# Design review: a minibinder for a HigA family antidote protein

The binder covered a surface where exposed hydrophobic side chains lay beside acidic and polar ones, spread over several helices, their adjoining loops and the N-terminus. That surface belonged to a bacterial addiction module antidote protein of the HigA family. All structures and binding outcomes described here were computed, and none was measured.

Target sequence: MHIPANRPPTHPGKILKEEFLILMGITQQELANQLKMSYQRISEIVNEKRGISESTALRLAKFFDTSVEFWFNLQRACNLYYAQKKNLKY

Starting binder, 92 residues: HEKEAVDLEELEAMKSFLELLDFHSKWFDKNEKDPDEEQKKALERVYEHHETFVEEFEEIAEKNPGNEELQEIFERASKRFPELGALVKEAQ

Predicted structure:
Amino acid sequence: MHIPANRPPTHPGKILKEEFLILMGITQQELANQLKMSYQRISEIVNEKRGISESTALRLAKFFDTSVEFWFNLQRACNLYYAQKKNLKY
Amino acid sequence: HEKEAVDLEELEAMKSFLELLDFHSKWFDKNEKDPDEEQKKALERVYEHHETFVEEFEEIAEKNPGNEELQEIFERASKRFPELGALVKEAQ
């Protein structure tokens, strides 16, 4: 899998929604409650309006029993893609 | 050396995908019972997502035969993906 030059990498919020929440039958409200986060913040993440912060990555990793690096790497791929796009003057 | 170069971000993405594949395999192994229709659709999307990534990993590994880390990642994904496929089929 290459990071395609013409399309963004999959946002971690989409992964969270489609490959964790829907798959496991967990609602966004239930996740918000379990992570002790506001529903609004969870909703913004899964709708790709907000990235995953370090605090959120730690909470997700604990709840889902993934590595913290998993969430960091997904977010970093997105951050680098858009940073490169802003610096395409070369 | 275009054939020898896999940028760091591509390698990290492959590692994250392998972790995701491991996660889904473990989850299905423990939670295979009686998914509802929305969960069945999610299972199909997960399967297709992993199938696409494993195919891409194969291409990268073929272009970089001397890169032991890439070969190991591909080998682990190639072993795990059929196991996930069997679990997805059982759930349907």

Binder helix 1 ran past target L80, N73, F70 and F20 toward L23 and M24, while helix 2 lay against target E19, I22 and L23. Substitutions always refer to the binder. Each variant was made from, and compared with, the best design so far, called the template.

## 1. E9R, E10M and F28Y

In helix 1, binder E9 rested on target L80, E10 on target H2, and F28 on target L23. The combined change was predicted to hurt binding.

The pose shifted: R9 only grazed the target, M10 met target I3, and Y28 had no lasting partner. Losing the contacts with target L80 and L23 may have loosened both ends of the helix, but no single substitution could be blamed.

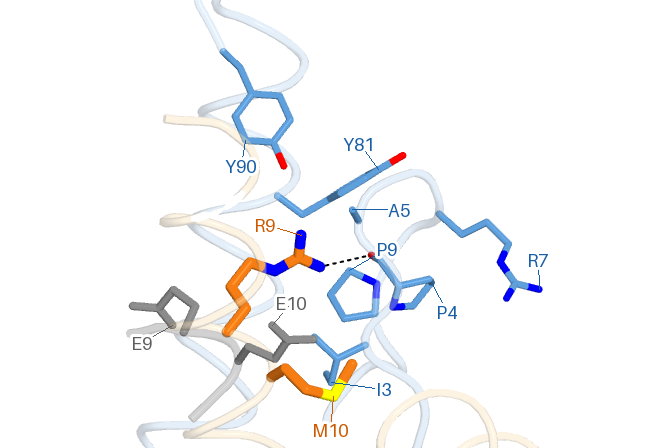
E9R and E10M near target I3, P4, R7 and Y81, with old side chains in gray, new ones in orange and target residues in blue. These views use one predicted model apiece and draw its polar contacts as dashes; a bond that most other predictions lack is treated as absent in the text.

## 2. W27I

Binder W27, in helix 1, covered target L23 and M24. For W27I, the computed binding verdict was unfavorable.

Isoleucine kept M24 but lost L23, and binder H49 let go of target E19. The smaller, branched side chain probably could not span the hydrophobic patch as the broad indole had.

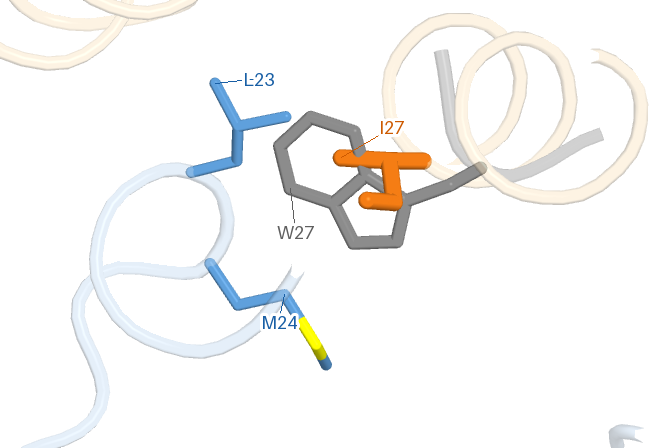
W27I beside target L23 and M24.

## 3. S16E, E19L and W27E

Along helix 1, binder S16 and E19 both touched target F70 and hydrogen-bonded to target N73 and S67, respectively. Binder W27 covered target L23 and M24. Modelled engagement of the target by this variant waned sharply.

No reliable pose emerged. Removing the S67 hydrogen bonds and placing carboxylates against hydrophobic surface were both plausible causes.

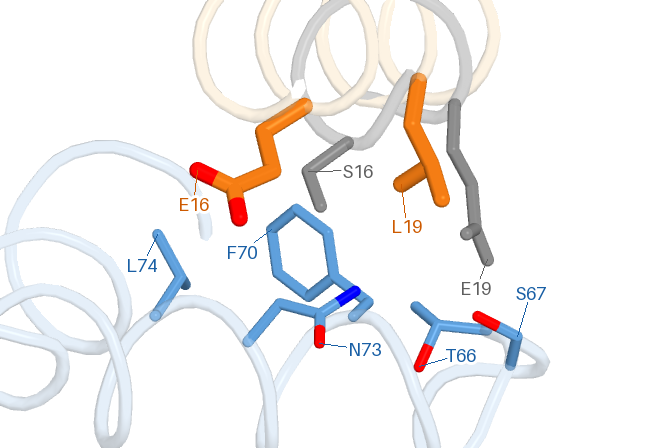
S16E and E19L near target S67, F70 and N73.

## 4. F23P

Binder F23, in helix 1, sat among target F20, M24, F64 and T66. Following F23P, predicted binding was greatly reduced.

The complex could not be modelled with confidence. Proline removed the aromatic ring and, lacking a backbone NH, probably disrupted the helix as well.

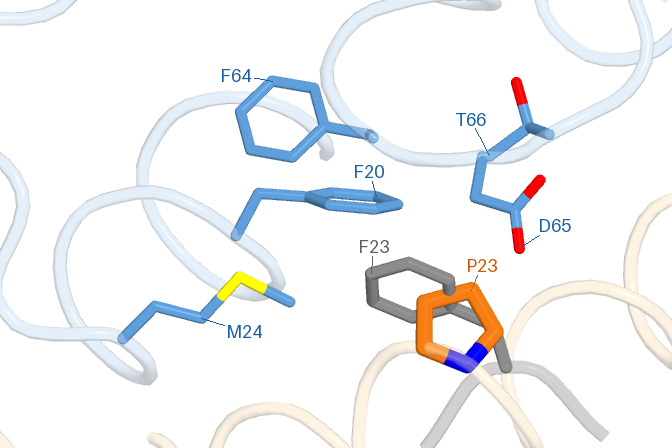
F23P near target F20, M24, F64 and T66.

## 5. E19L, L20P and F28M

In helix 1, binder E19 hydrogen-bonded to target S67, L20 lay against target F20 and F70, and F28 touched target L23. The change was predicted to hurt binding badly.

Again there was no trustworthy pose. A proline within the helix was a likely culprit, although leucine's inability to hydrogen-bond to S67 could also have contributed.

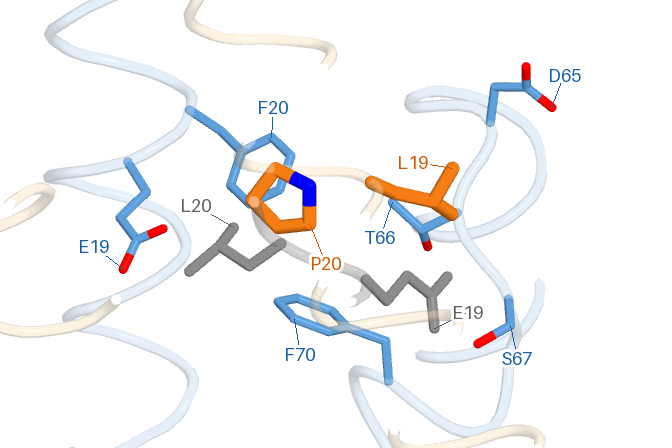
E19L and L20P near target F20, S67 and F70.

## 6. H49R

Binder H49, in helix 2, leaned on target E19 and hydrogen-bonded to it. The computed verdict on H49R was favorable, and the variant became the template.

Arginine formed salt bridges with target E18 and E19, despite lying against the like-charged target K14. Binder A13 and F17 also gained contacts with the target's N-terminus. A longer hydrogen-bond donor plausibly suited the acidic patch, though the gain need not have come from charge itself.

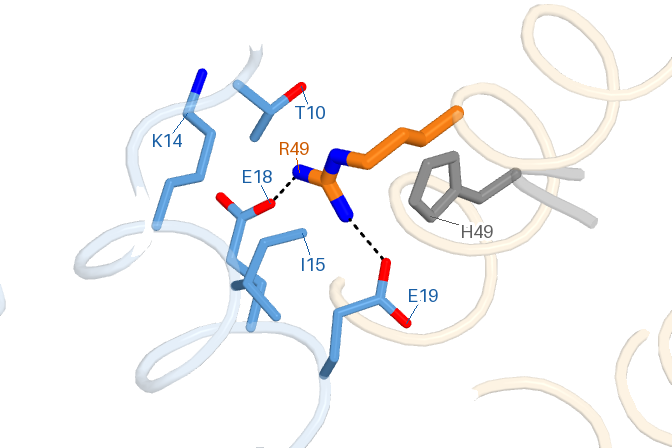
H49R beside target K14, E18 and E19.

## 7. H24R

Binder H24, in helix 1, touched target E19 and L23 and hydrogen-bonded to both the backbone and side chain of that glutamate. Predicted engagement persisted essentially unchanged with H24R, so the substitution was not carried forward.

Arginine preserved the packing and backbone bond while forming a salt bridge with target E19. With binder R49 already pairing there, another positive charge may have had little to add.

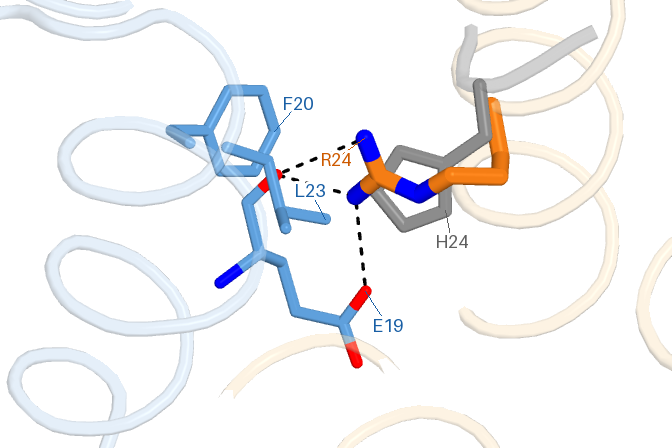
H24R beside target E19, F20 and L23.

## 8. E19D, L43M and R45H

Binder E19 held target S67 and F70. In helix 2, binder L43 touched target L23, and R45 made a salt bridge with target E18. Following these substitutions, modelled binding was reduced.

M43 maintained its contact, but D19 and H45 had no stable partners. Aspartate was probably too short to reach S67, and histidine is both shorter than arginine and usually uncharged. Either loss could have mattered.

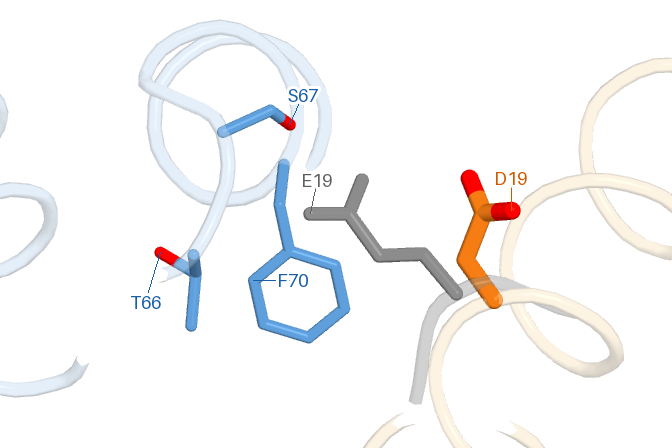
E19D near target T66, S67 and F70.

## 9. E38D

Binder E38, in helix 2, lay against target I22. The E38D change was predicted to hurt binding.

Aspartate only brushed I22. Since the charge was conserved, glutamate's extra methylene probably supplied useful packing, and its greater helix propensity may also have counted.

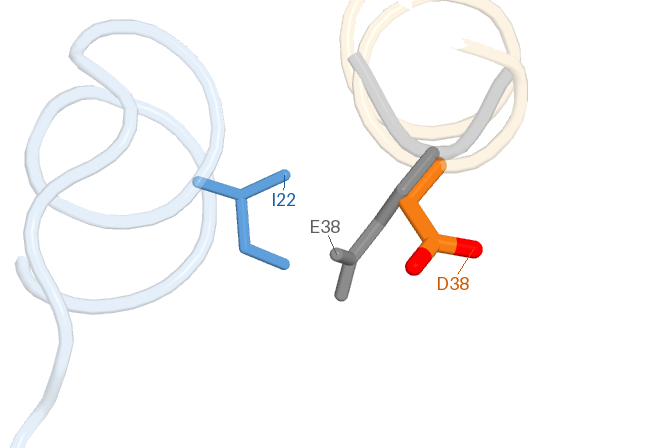
E38D beside target I22.

## 10. H24L, R45E and F53Q

Binder H24 hydrogen-bonded to target E19, while in helix 2, R45 paired with target E18 and F53 touched target M1. For this combination, the computed verdict was strongly unfavorable.

L24 made only glancing contact, E45 brought a negative charge close to target E18, and Q53 lost M1. Binder F17 and E56 also released the target's N-terminus. Repulsion and lost hydrogen bonds at the acidic patch probably contributed, but their effects could not be separated from the lost packing.

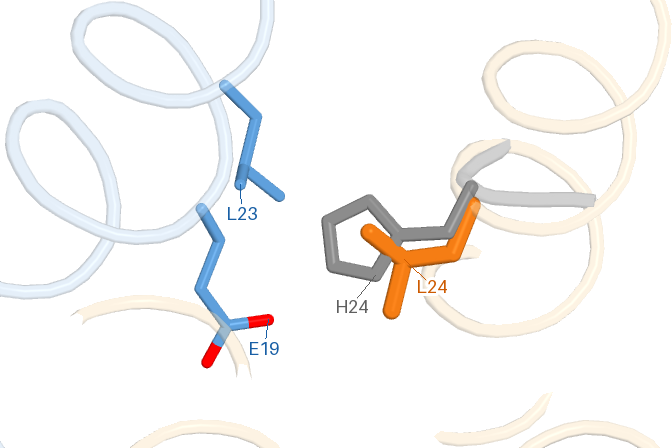
H24L near target E19 and L23.

## 11. F23W

In the template, binder F23 nestled against target F20, M24 and F64. Predicted engagement by the F23W variant intensified, and it became the template, retaining H49R.

Tryptophan still lay against F20 and M24, and it hydrogen-bonded to the backbone of F64. The indole appeared to suit a hydrophobic site with an available backbone carbonyl, offering an NH donor that phenylalanine lacked.

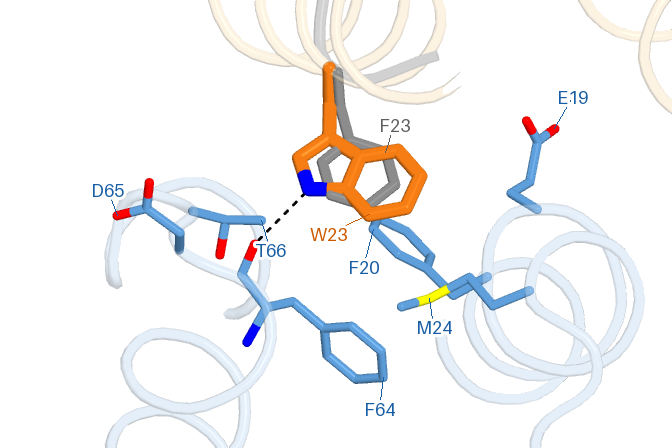
F23W among target F20, M24 and F64.

## 12. L20P

Binder L20 contacted target E19, F20 and F70 from the middle of helix 1. Following L20P, computed binding fell steeply.

Proline retained only target F70, which the neighboring binder E19 no longer touched. Lost hydrophobic bulk and a strained helix were the likely reasons, and this substitution alone could have accounted for much of the result in variant 5.

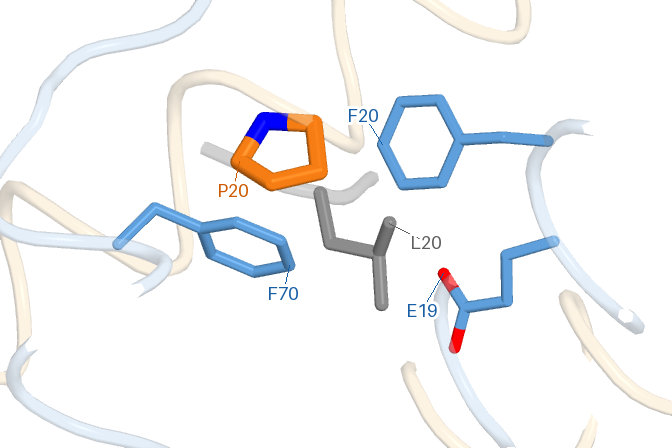
L20P near target E19, F20 and F70.

## 13. V46S

Binder V46, in helix 2, rested against target E19. The V46S change was predicted to hurt binding severely.

Serine hydrogen-bonded to that glutamate, but binder Q39 lost target I22 and binder R49 lost target K14. Valine's nonpolar bulk may have helped seat helix 2 in this particular template, although the contacts did not explain so large a drop.

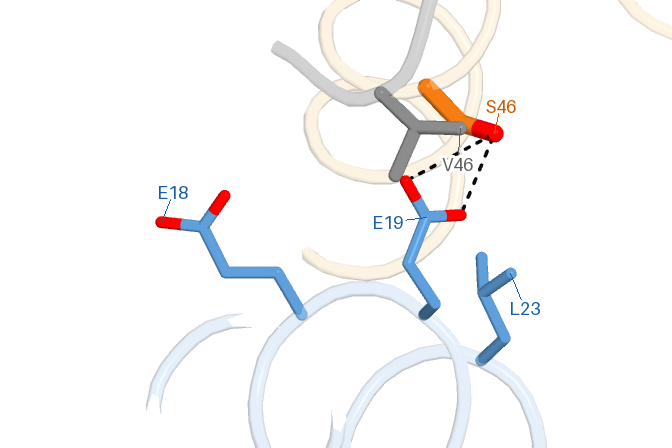
V46S near target E18, E19 and L23.

## 14. E9H

In this template, binder E9 touched target M1 and formed a salt bridge with target R76. The modelled verdict on E9H was unfavorable.

Histidine settled against target A77 and L80, while binder E12 took over the salt bridge. Binder Q39 and R49 lost the same contacts as in variant 13. Together with variant 1, this suggested that an acid suited position 9 near the basic R76.

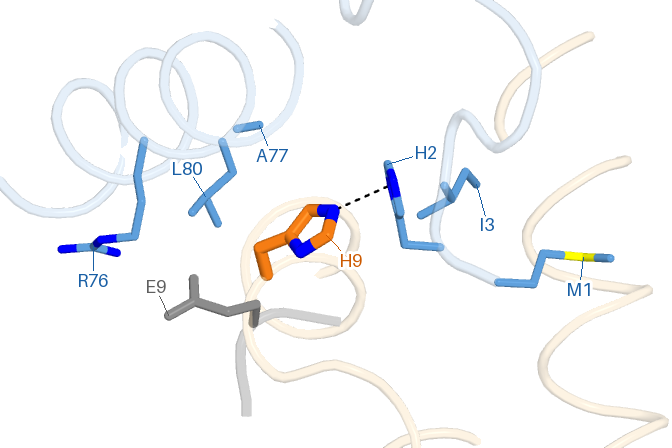
E9H near target M1, R76, A77 and L80.

## 15. D7L

Binder D7, early in helix 1, had no consistent contact with the target. Predicted engagement by the D7L variant waned.

Leucine found no partner either. Binder E12 gained a hydrogen bond to target N73, and the distant losses at binder Q39 and R49 recurred. Nothing at position 7 itself explained the result.

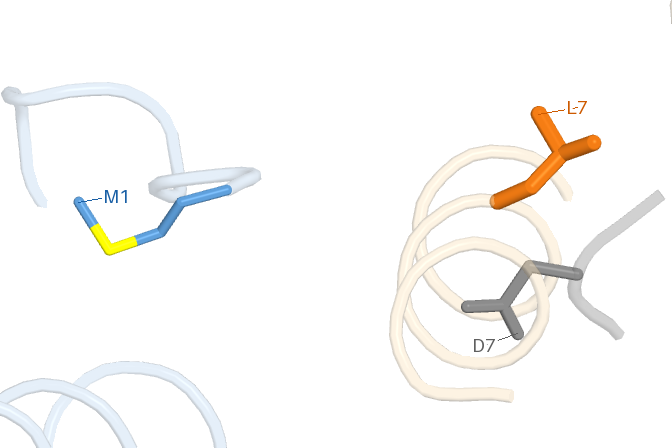
D7L near target M1.

## 16. E12T, K41E and L43A

Binder E12, in helix 1, only skimmed target N73 and R76. In helix 2, K41 had no regular partner and L43 touched target L23. Following these substitutions, predicted binding was enhanced, and all three joined H49R and F23W in the template.

T12 fitted against target N73 and hydrogen-bonded to target R76. E41 stayed out of contact and A43 scarcely reached target L23, which binder F28 and A42 now met. Binder S16, H24 and Q39 each gave up hydrogen bonding to a target partner. Threonine's compact fit or repacking around the smaller alanine could have helped, but neither was tested alone.

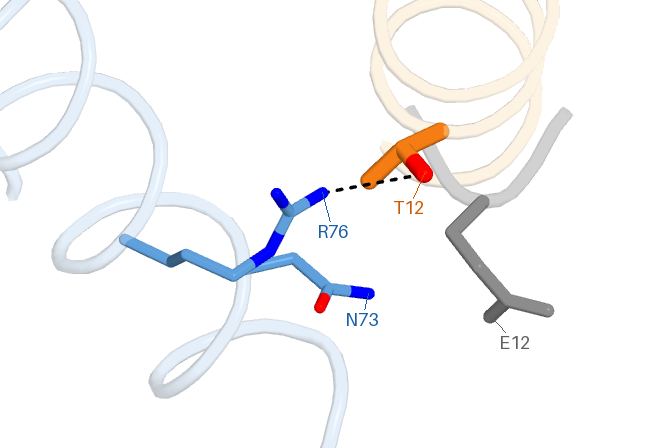
E12T beside target N73 and R76.

## 17. E4R, S16N and V46S

Binder E4, near the start of helix 1, had no lasting target contact. Binder S16 touched target F70, and V46 now lay against target L23. The change was neutral for predicted binding, and the template stood.

R4 remained unengaged. N16 reached target M1, F70 and N73, hydrogen-bonding to N73 and the F70 backbone, while S46 again bonded to target E19. Asparagine may have offset a cost from V46S, or this template may simply have tolerated serine better.

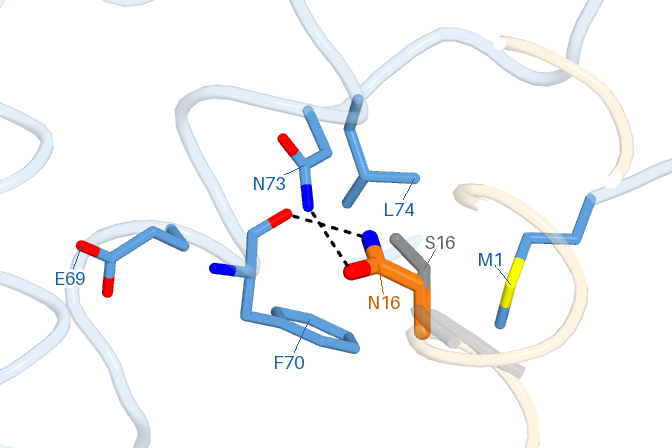
S16N near target M1, F70 and N73.

## 18. E4R, P35F and A77I

Binder E4 in helix 1, P35 in the following loop and A77 in helix 3 all lacked persistent target contacts. The computed verdict on replacing them was neutral, so none of the substitutions was kept.

The new side chains stayed out of the interface too, which probably explained the outcome. Binder R49 gained a hydrogen bond to the backbone of target E18, while binder E38 and V46 lost their packing.

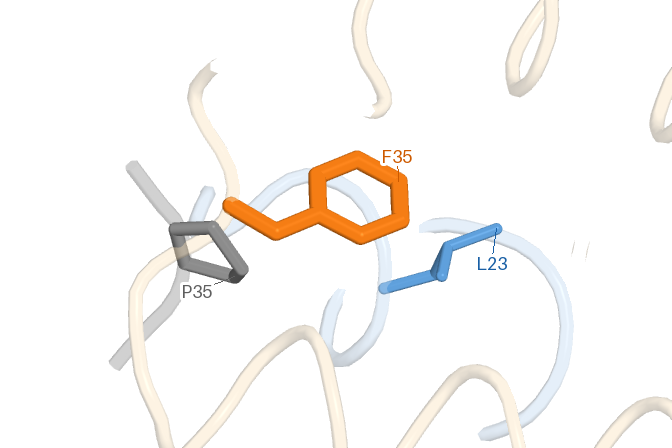
P35F with target L23.

## 19. R49N

Binder R49 formed salt bridges with target E18 and E19. Modelled engagement by the R49N variant persisted about unchanged, and the template kept arginine.

Asparagine gave up the salt bridges but hydrogen-bonded to target E19. A neutral donor apparently sufficed in this template, which cautioned against attributing the earlier H49R gain to charge alone.

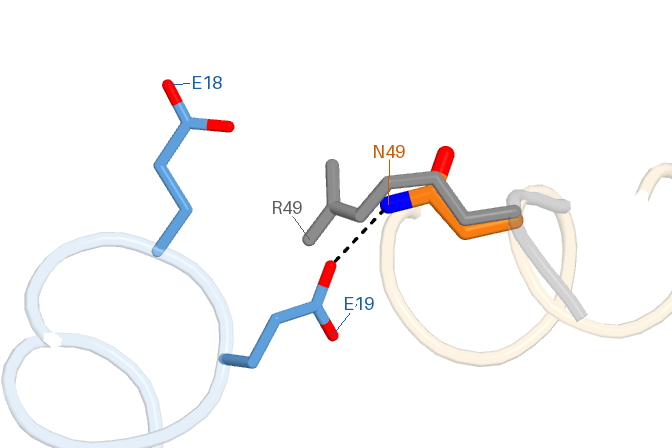
R49N beside target E18 and E19.

## The final design

The best design was variant 16, carrying E12T, F23W, K41E, L43A and H49R. It was predicted to bind far better than the starting design, with a confidently modelled interface.

Final binder: HEKEAVDLEELTAMKSFLELLDWHSKWFDKNEKDPDEEQKEAAERVYERHETFVEEFEEIAEKNPGNEELQEIFERASKRFPELGALVKEAQ

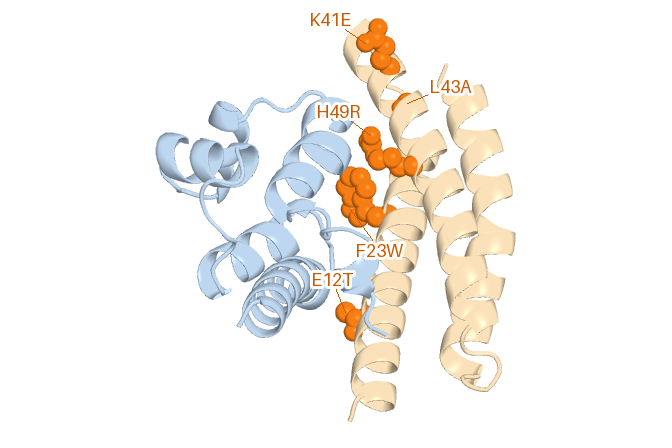
The whole final complex, with the target in pale blue, the binder in pale orange and side chains that differ from the start as orange spheres.

## What the predictions favored

The predictions favored an unbroken helix 1 presenting large hydrophobic side chains to target F20, L23, M24 and F70. Binder L20, W23 and W27 filled that role, with W23 also bonding to the backbone of target F64. Proline at binder position 20 or 23 was very costly, and isoleucine was a poor replacement for W27.

Around this core, the models preferred hydrogen-bond donors facing target E18 and E19: histidine or arginine at binder position 24, and arginine or, in the final template, asparagine at 49. Glutamate was favored at binder positions 9, 19 and 38, which in the final complex met target L80 and Q84, S67 and F70, and I22, respectively. The case for binder E19, like that for R45 and T12, rested on combined substitutions. Valine was the safer choice at binder position 46.

Beyond helix-breaking prolines, the predictions argued against shortening the contacting glutamates or placing an acid opposite target E18. An added hydrogen bond or salt bridge did not reliably improve computed binding, and even a position outside the interface, such as binder D7, was not always free to change.